# Substitutions in a Nanobody Against a DUF1801 Domain-Containing Protein

## The site and the starting design

A binding face that sets aromatic rings beside charges of both signs asks two things of a binder at once. Nonpolar side chains must cover the rings, while polar and charged ones must find partners instead of being buried without them. The target here is a DUF1801 domain-containing protein from an unclassified Chryseobacterium, and the binder is a nanobody, a single antibody domain that reaches its target mainly through three loops, CDR1 to CDR3.

All structures and binding outcomes below are computed, the outcomes being estimated from predicted interfaces; none has been measured.

Target sequence: MEQYNPFVDEYIEKSQEFAQPILAHIREVVHEVCPEIEEAIKWKFPTFMYKGKILCSMVSFKAYCSMGFWLHDDMKTIKNLETDVEKTNMFSLGKITKLEDLPSKPLLKKIILEAVELTEMGVKLKKASPSKVEIEVPDYFQKV

Starting nanobody sequence: EVQLVESGGGLVQAGGSLRLSCVASGITLKNNFNAWYRQPPGNERDWVATILGDETADADSVKGRFTVSRDNAKNTLYLQMNSLEPEDTATYYCWDARKEIWGQGTLVTVSS

Modelled complex:
């Protein structure tokens, strides 16, 4: 996986005009907080990978964008946000139609940093007690 | 324990239709991120379609032919497959993004 993936460039370029600045801003802030972040395209949308795990993702739909954090259930910074939809691993920040719908840049940085720290804690906990529920996925159980 | 169980596979003629089901237990699918994948014989497992929240997306190879949907009351994910082609022959898997788990798969064979 690459830190800057040209297919993420392509995704942003092909997005609706309203979405392009939103996605570019999210991408910028993620890299600022986590310089080791790696970019992938999964399910046709940008996915930010850290320590072999999905940290967060961003998606552009016809009428809005979303940003989601895989660990949203454990994130204090997200639990306190008011959103127009239930928070999930793909809709952590609500429906975003303009830059102003995102948290302020300082708050967004704080949110991303919490996800990074939780991911690092999760990696350590997995090493101490690795448990696999085997649904047969030979070579690709942690991808896509 | 979390479990996904696919059903509805079988033999179908080219041009036909089939609906696959994936019943979840131990997790709630409402507003979740779930996907269908398929593994053609002797090939890698490929993404087919995704549902996240109230939005869906599908792979280019199935665009316009397959529709993913969810029944929250039954905690069941569906894949409606229309205009089937022999290259759609594969084992189809349901996947849950949060737990990163797979079902056991259901075989679809499309005859020419």
């Amino acid at each position: 996986m690459e830190q800057y993936n040209p297919f993420v460039d392509e995704y942003i370029e092909k997005s609706q005009e309203f979405a392009q600045p939103i996605l570019a801003h999210i991408r910028e802030v993620v890299h600022e907080v986590c310089p080791e972040i790696e970019e992938a395209i999964k399910w046709k949308f940008p996915t930010f990978m850290y320590k072999g795990k999905i940290l967060c993702s961003m998606v552009s739909f016809k009428a809005y964008c979303s940003m989601g954090f895989w660990l949203h259930d454990d994130m204090k910074t997200i639990k306190n946000l008011e959103t127009d939809v239930e928070k999930t691993n793909m809709f952590s920040l609500g429906k975003i139609t303009k830059l102003e719908d995102l948290p302020s840049k300082p708050l967004l940085k704080k949110i991303i940093l919490e996800a990074v720290e939780l991911t690092e804690m999760g990696v350590k906990l997995k090493k101490a007690s690795p448990s696999k529920v085997e649904i047969e996925v030979p070579d690709y159980f942690q991808k896509v | 324990e979390v479990q996904l169980v696919e059903s509805g596979g079988g033999l179908v003629q080219a041009g036909g239709s089939l609906r696959l089901s994936c019943v979840a237990s131990g997790i709630t699918l409402k507003n979740n991120f779930n996907a269908w994948y398929r593994q053609p014989p002797g090939n890698e497992r490929d993404w087919v379609a995704t549902i996240l929240g109230d939005e869906t997306a599908d792979a280019d190879s199935v665009k316009g032919r397959f529709t993913v949907s969810r029944d929250n009351a039954k905690n069941t994910l569906y894949l409606q497959m229309n205009s089937l082609e022999p290259e759609d022959t594969a084992t189809y898997y349901c996947w849950d993004a949060r737990k990163e788990i797979w079902g056991q798969g259901t075989l679809v064979t499309v005859s020419s």

Numbering is sequential along each chain and does not follow an antibody scheme.

In the starting model, the binder's Phe33 (CDR1) lies against the target's Trp43, Phe45, Trp70 and Met90. Leu52 (CDR2) covers the target's Phe61, Met90 and Phe91, and Glu55 (CDR2) sits against Phe61 and Tyr64. On the framework, Tyr37 hydrogen-bonds to the target's Trp43, Trp47 rests on Trp43 and Lys44, and Asp60 forms a salt bridge with Lys44. Asp58 (CDR2) adds a backbone hydrogen bond to Lys44. In CDR3, Trp95 meets Trp43, Ala97 meets Trp70, and Arg98 forms a salt bridge with Asp73.

Each design below is compared with the parent, the best design so far. A design replaces the parent only if it is predicted to bind better.

## Tyrosine in place of Phe33, isoleucine in place of Leu52, phenylalanine in place of Asp54

This triple substitution appears detrimental to predicted binding, and the parent is kept. Phe33 and Leu52 both cover nonpolar target surface in the parent, whereas Asp54 (CDR2) has no steady target contact. The model gives no reliable placement for the three new side chains. Tyrosine's added hydroxyl may suit the nonpolar patch around the target's Phe45 and Met90 poorly, but the three effects cannot be separated.

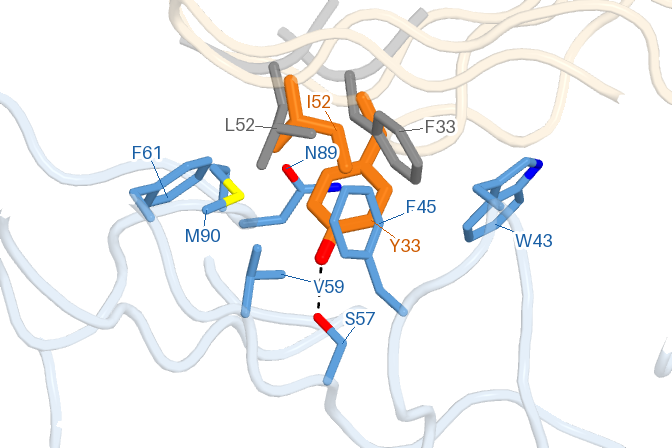
Tyrosine in place of Phe33 and isoleucine in place of Leu52, with old side chains gray, new ones orange and target residues, including Trp43, Phe45, Phe61 and Met90, blue. Dashes in these pictures mark polar contacts in a single prediction; the description keeps to bonds found in a majority of the models.

## Tyrosine in place of Arg98

With this single CDR3 substitution, the design is likely a poorer binder than the parent, which stays in place. Arg98 pairs with the target's Asp73, and tyrosine has no charge with which to do so. Its ring is not placed reliably, so the model cannot show whether the lost charge or a poor fit of the ring matters more.

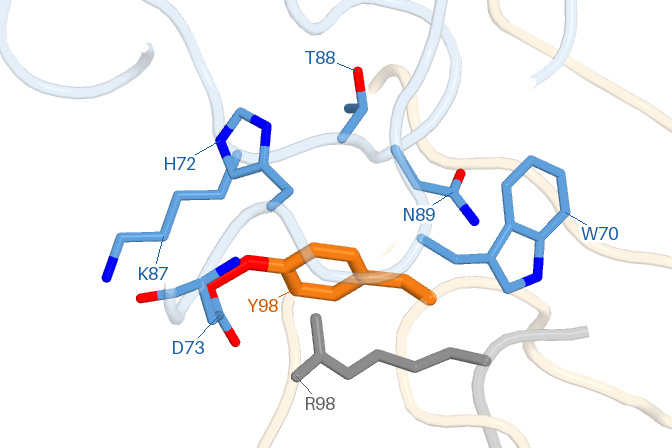
Tyrosine in place of Arg98, near the target's Trp70, His72, Asp73 and Asn89.

## Tyrosine in place of Phe33, leucine in place of Asp58, methionine in place of Ile101

Together these substitutions push predicted binding sharply downward, and the parent is unchanged. Phe33 loses its well-defined place among the target's aromatic residues, and Asp58 its backbone hydrogen bond to Lys44. Ile101 (CDR3) has no steady target contact to lose. None of the new side chains is placed with confidence. Nonpolar leucine may be a poor match for the charged surroundings of Lys44, though no single substitution can be blamed.

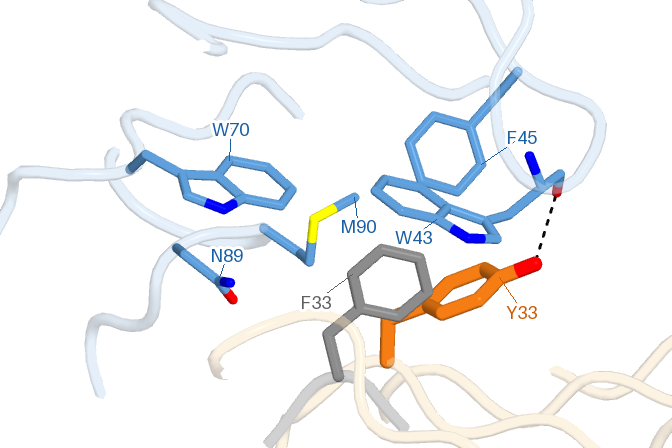
Tyrosine in place of Phe33, near the target's Trp43, Phe45, Trp70 and Met90.

## Leucine in place of Ile101

This variant is predicted to bind the target about as tightly as the parent, which is retained. Neither isoleucine nor leucine makes steady contact with the target, and the two are similar in size and both nonpolar, which probably accounts for the parity. Elsewhere, the binder's Tyr37 now touches the target's Pro138, and Trp47 touches Tyr140, without a predicted benefit.

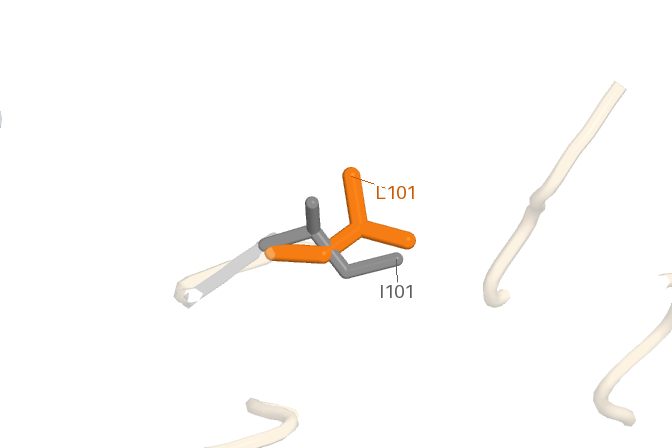
Leucine in place of Ile101, with the old binder laid onto the new pose; no target residue is close enough to be drawn.

## Glycine in place of Leu52 and Asp54

After this double substitution, the binder is expected to show a loss in affinity relative to the parent, which is kept. Leu52 covers the target's Phe61, Met90 and Phe91, and glycine has no side chain with which to replace that nonpolar surface. This is the likelier source of the loss, since Asp54 has no steady target contact. Still, the pair was not separated, and neither glycine is placed reliably.

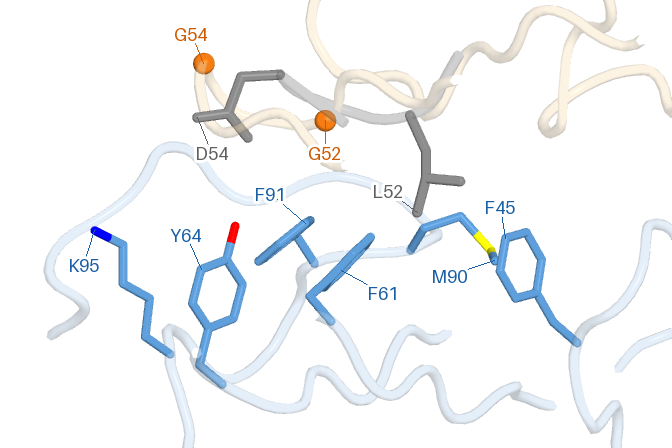
Glycine in place of Leu52 and Asp54, near the target's Phe61, Tyr64, Met90 and Phe91.

## Serine in place of Leu52, valine in place of Gly53, phenylalanine in place of Arg98

This combination appears detrimental to predicted binding, and the parent stands. The binder shifts on the target. Ser52 keeps only Phe61 of the three residues that Leu52 covered, while Val53 settles against Phe91, which Gly53 only grazed. Phe98 gives up the salt bridge with Asp73 and lies against the target's Trp70, Asn89 and Met90. The small, polar serine probably covers the nonpolar surface less well, but the design does not isolate its effect.

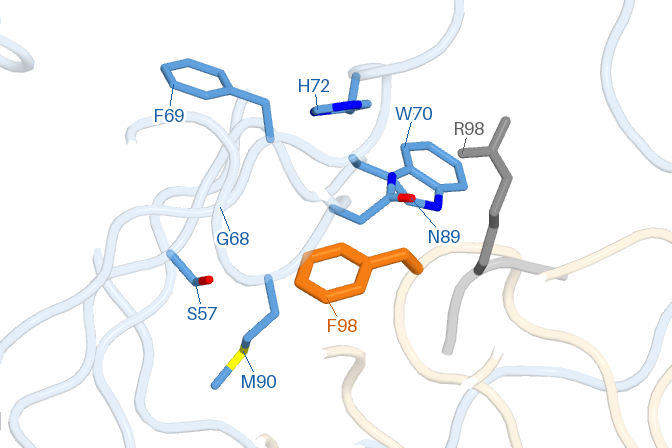
Phenylalanine in place of Arg98, near the target's Trp70, His72, Asn89 and Met90.

## Asparagine in place of Asp58

The substituted design is likely on par with the parent, which remains the reference. The hydrogen bond to the target's Lys44 comes from the backbone at position 58 and persists with asparagine. That probably explains why removing the side chain's negative charge costs little here. Tyr37 also gains contact with the target's Pro138.

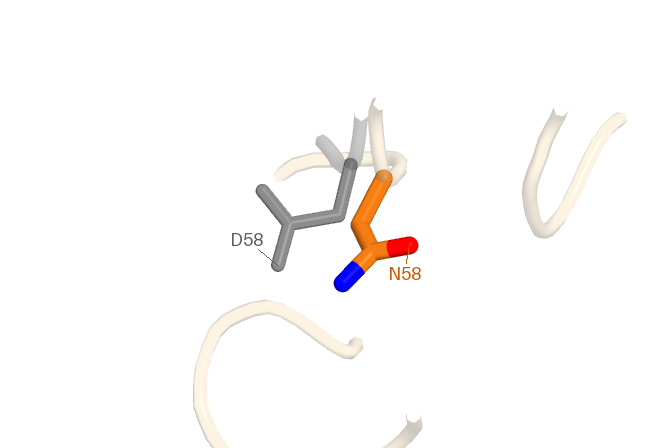
Asparagine in place of Asp58; no target residue is close enough to be drawn.

## Methionine in place of Phe33, leucine in place of Lys99

This pair pushes predicted binding upward, and both substitutions are carried forward in a new parent. Met33 keeps contact with the target's Trp43, Phe45 and Trp70 but gives up Met90. Lys99 (CDR3) had no steady contact, whereas Leu99 lies against the target's Lys127. Replacing a positive charge there may help, since like charges repel. The pose also shifts: the binder's Lys30 forms a salt bridge with Glu86, and Ala97 reaches Met90 as Leu52 leaves it. The two substitutions' shares of the gain are unknown.

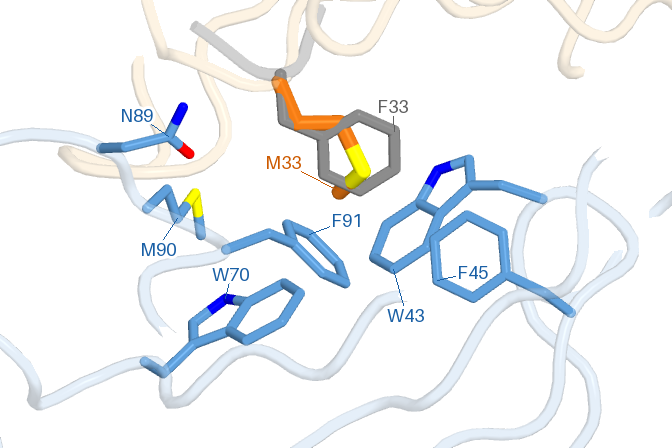
Methionine in place of Phe33, near the target's Trp43, Phe45, Trp70 and Met90.

## Arginine in place of Asn32

This CDR1 variant is predicted to bind the target about as tightly as the parent, so the parent does not change. Neither asparagine nor arginine makes steady target contact at position 32, in keeping with a small effect. The surroundings do move. Leu52 regains Met90, while Lys30 loses its salt bridge with Glu86, Glu55 leaves Tyr64, and Ala97 leaves Met90. Why these changes balance out is not evident from the contacts.

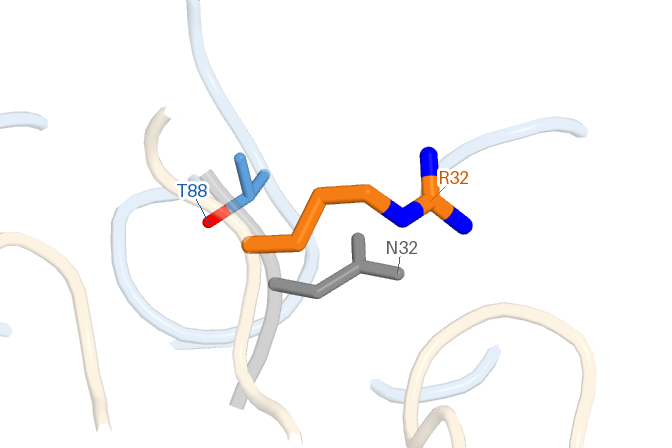
Arginine in place of Asn32, near the target's Thr88.

## Lysine in place of Asn31, methionine in place of Ala97

After these substitutions, the binder is expected to show a loss in affinity relative to the parent, which is retained. Asn31 (CDR1) hydrogen-bonds to the target's Glu86, rests on Asn89 and shares a backbone hydrogen bond with Met90. Lys31 makes only slight contact with His72 and Met90. At position 97, the larger methionine meets Trp43 instead of Met90, and the pose shifts. Losing asparagine's polar contacts probably contributes, though the role of Met97 cannot be ruled out.

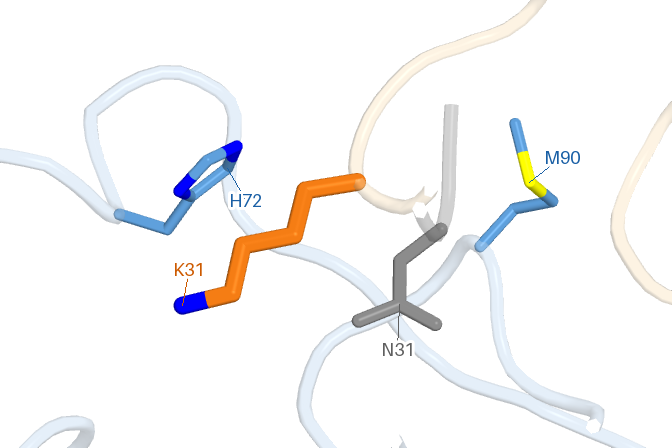
Lysine in place of Asn31, with the old binder laid onto the new pose, near the target's His72 and Met90.

## Arginine in place of Asn32, valine in place of Ala57, glycine in place of Ala97

This triple substitution appears beneficial to predicted binding, and all three changes join Met33 and Leu99 in the new parent. Arg32 still lacks steady target contact. Val57 (CDR2) lies against the target's Lys44, where Ala57 made only slight contact with Trp43, and Gly97 just grazes Trp70. Leu52 gains Phe45, while Asn31 loses its hydrogen bond to Glu86 and Leu99 leaves Lys127. Valine's larger nonpolar surface may help. Arginine alone gave parity in the previous parent, but the contributions of valine and glycine are not separated.

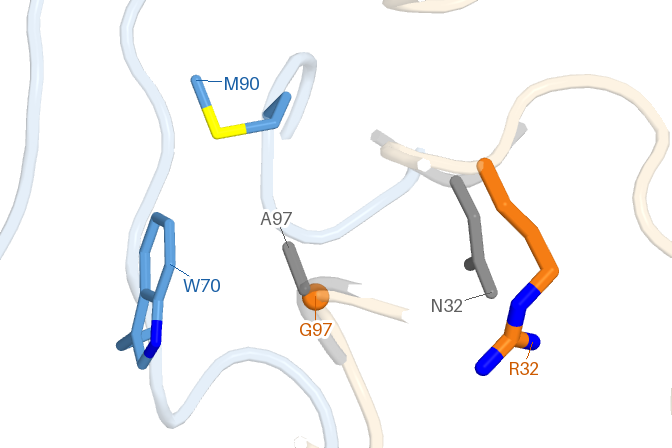
Glycine in place of Ala97 and arginine in place of Asn32, near the target's Trp70 and Met90.

## Serine in place of Asn31, tryptophan in place of Glu55, glutamate in place of Ala59

The resulting design is likely a much poorer binder than the parent, which is kept. Ser31 gains a hydrogen bond to the target's Glu86 and contact with Thr88, so polar contact is not simply lost there. Trp55 touches Phe45 and Phe61 but gives up Glu55's hydrogen bond to Tyr64, while Leu52 loses both Phe45 and Phe61. The bulky tryptophan may displace the leucine. Glu59 finds no steady contact, and the three effects remain entangled.

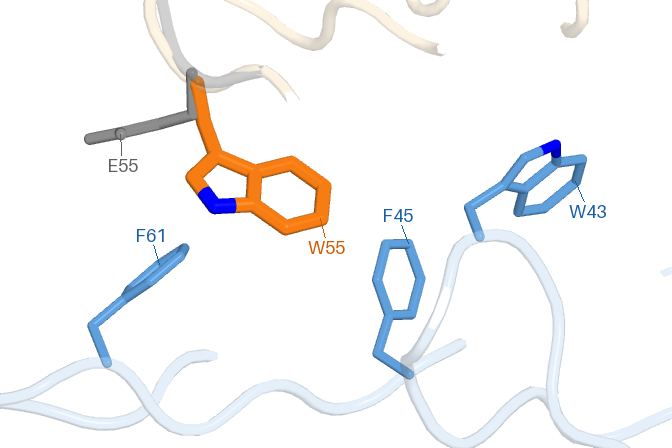
Tryptophan in place of Glu55, with the old binder laid onto the new pose, near the target's Trp43, Phe45 and Phe61.

## Isoleucine in place of Arg98

This substitution pushes predicted binding nowhere, and the parent is unchanged. Isoleucine gives up the salt bridge with the target's Asp73 but lies against His72 and Met90. Asn31 also regains its hydrogen bond to Glu86 and its contact with Asn89 as the pose shifts. The new nonpolar contacts may offset the missing charge pair, which therefore does not appear indispensable in this parent.

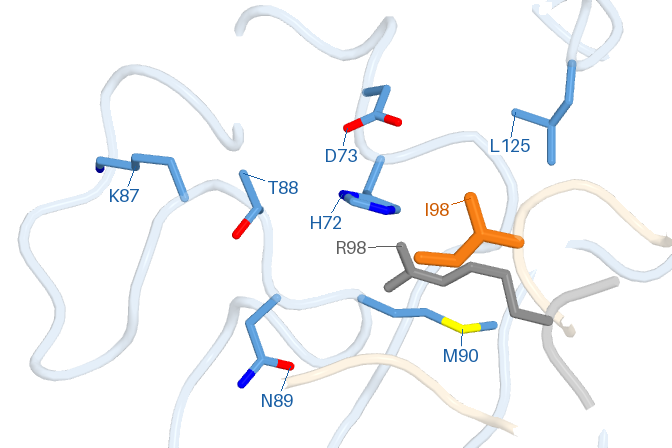
Isoleucine in place of Arg98, near the target's His72, Asp73, Asn89 and Met90.

## Arginine in place of Gly97

This variant is predicted to bind the target less tightly than the parent, which stays in place. Arg97 hydrogen-bonds to the backbone of the target's Trp70 and lies against Trp70 and Asn89, where Gly97 barely reached. Asn31 regains its hydrogen bond to Glu86, and Trp47 touches Tyr140. Added contacts thus fail to explain the decline. The much larger side chain may impose an unfavorable shift on the loop.

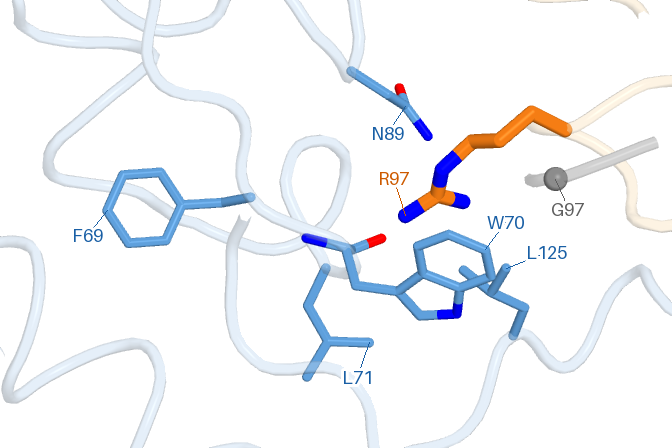
Arginine in place of Gly97, near the target's Trp70, Leu71 and Asn89.

## Glutamate in place of Lys30

After this single CDR1 substitution, the binder is expected to show a gain in affinity over the parent, and Glu30 is carried forward. Lys30 has no steady contact in that parent. In the new pose, the backbones of Thr28 and Glu30 both hydrogen-bond to the target's Asn89, and the Asn31 side chain hydrogen-bonds to the backbone of Thr88 and rests on Asn89. These added polar contacts probably outweigh the loss of Leu52's contact with Phe45 and Glu55's hydrogen bond to Tyr64. What the glutamate side chain itself contributes is unclear.

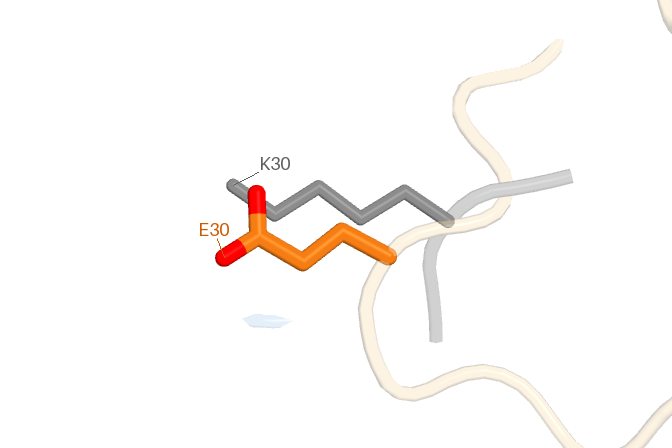
Glutamate in place of Lys30; no target residue is close enough to be drawn.

## Valine in place of Met33

This substitution appears strongly detrimental to predicted binding, and the parent is retained. Met33 lies against the target's Trp43, Phe45 and Phe91. The shorter valine meets Trp70 and Asn89 instead, probably because it cannot fill the same space. As the pose shifts, the hydrogen bonds from Thr28, Glu30 and Asn31 to Asn89 and Thr88 disappear. Glu55 regains its hydrogen bond to Tyr64, which evidently does not compensate.

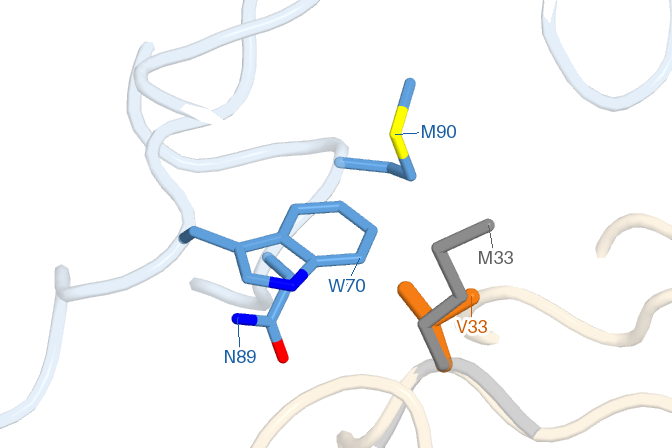
Valine in place of Met33, with the old binder laid onto the new pose, near the target's Trp70, Asn89 and Met90.

## The final design

The best design is the one completed by Glu30. It differs from the start by glutamate in place of Lys30, arginine in place of Asn32, methionine in place of Phe33, valine in place of Ala57, glycine in place of Ala97 and leucine in place of Lys99. Its predicted improvement over the start is large, and its interface is modelled with confidence.

Final nanobody sequence: EVQLVESGGGLVQAGGSLRLSCVASGITLENRMNAWYRQPPGNERDWVATILGDETVDADSVKGRFTVSRDNAKNTLYLQMNSLEPEDTATYYCWDGRLEIWGQGTLVTVSS

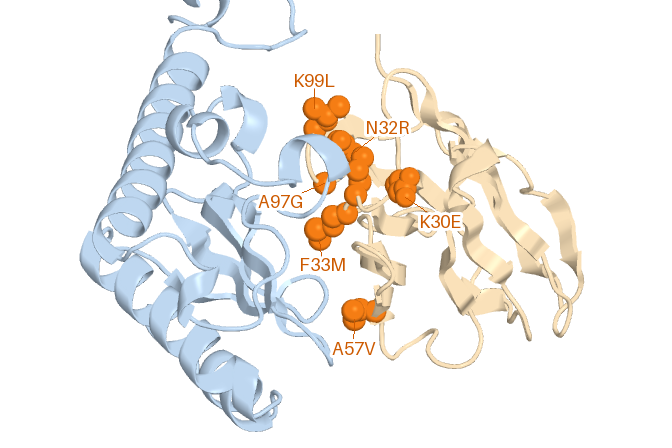
The whole final complex, with the target pale blue, the binder pale orange and the side chains that differ from the start shown as orange spheres.

## What this target wants from a binder

The predictions favor a long, nonpolar side chain at position 33, facing the target's Trp43, Phe45 and Phe91. Methionine is the best seen, valine alone is much worse, and tyrosine appears only in combinations that decline. Leucine is the safest choice at position 52, against Phe61 and Phe91; every replacement came with other changes, and every such design fares worse.

At the target's Lys44, the favored pattern is a backbone hydrogen bond from position 58, the salt bridge from Asp60 and nonpolar contact from Val57. Asparagine is tolerated at position 58, whereas leucine was tried only in a much poorer combination. Trp47 and Trp95 cover Trp43 but were never varied, so their importance is inferred from contacts alone.

Around Thr88 and Asn89, the predictions favor keeping Asn31 and the CDR1 backbone hydrogen bonds that accompany Glu30. At position 97, a small residue is the cautious choice: arginine alone is worse, as is methionine in a pair. Arg98 suits the acidic Asp73 and Glu86, yet isoleucine matches it, while tyrosine alone does not. Glu55 is best kept, with the caution that tryptophan was tested only alongside other changes. Above all, more contacts do not guarantee stronger predicted binding; a substitution must also preserve the pose that holds the others together.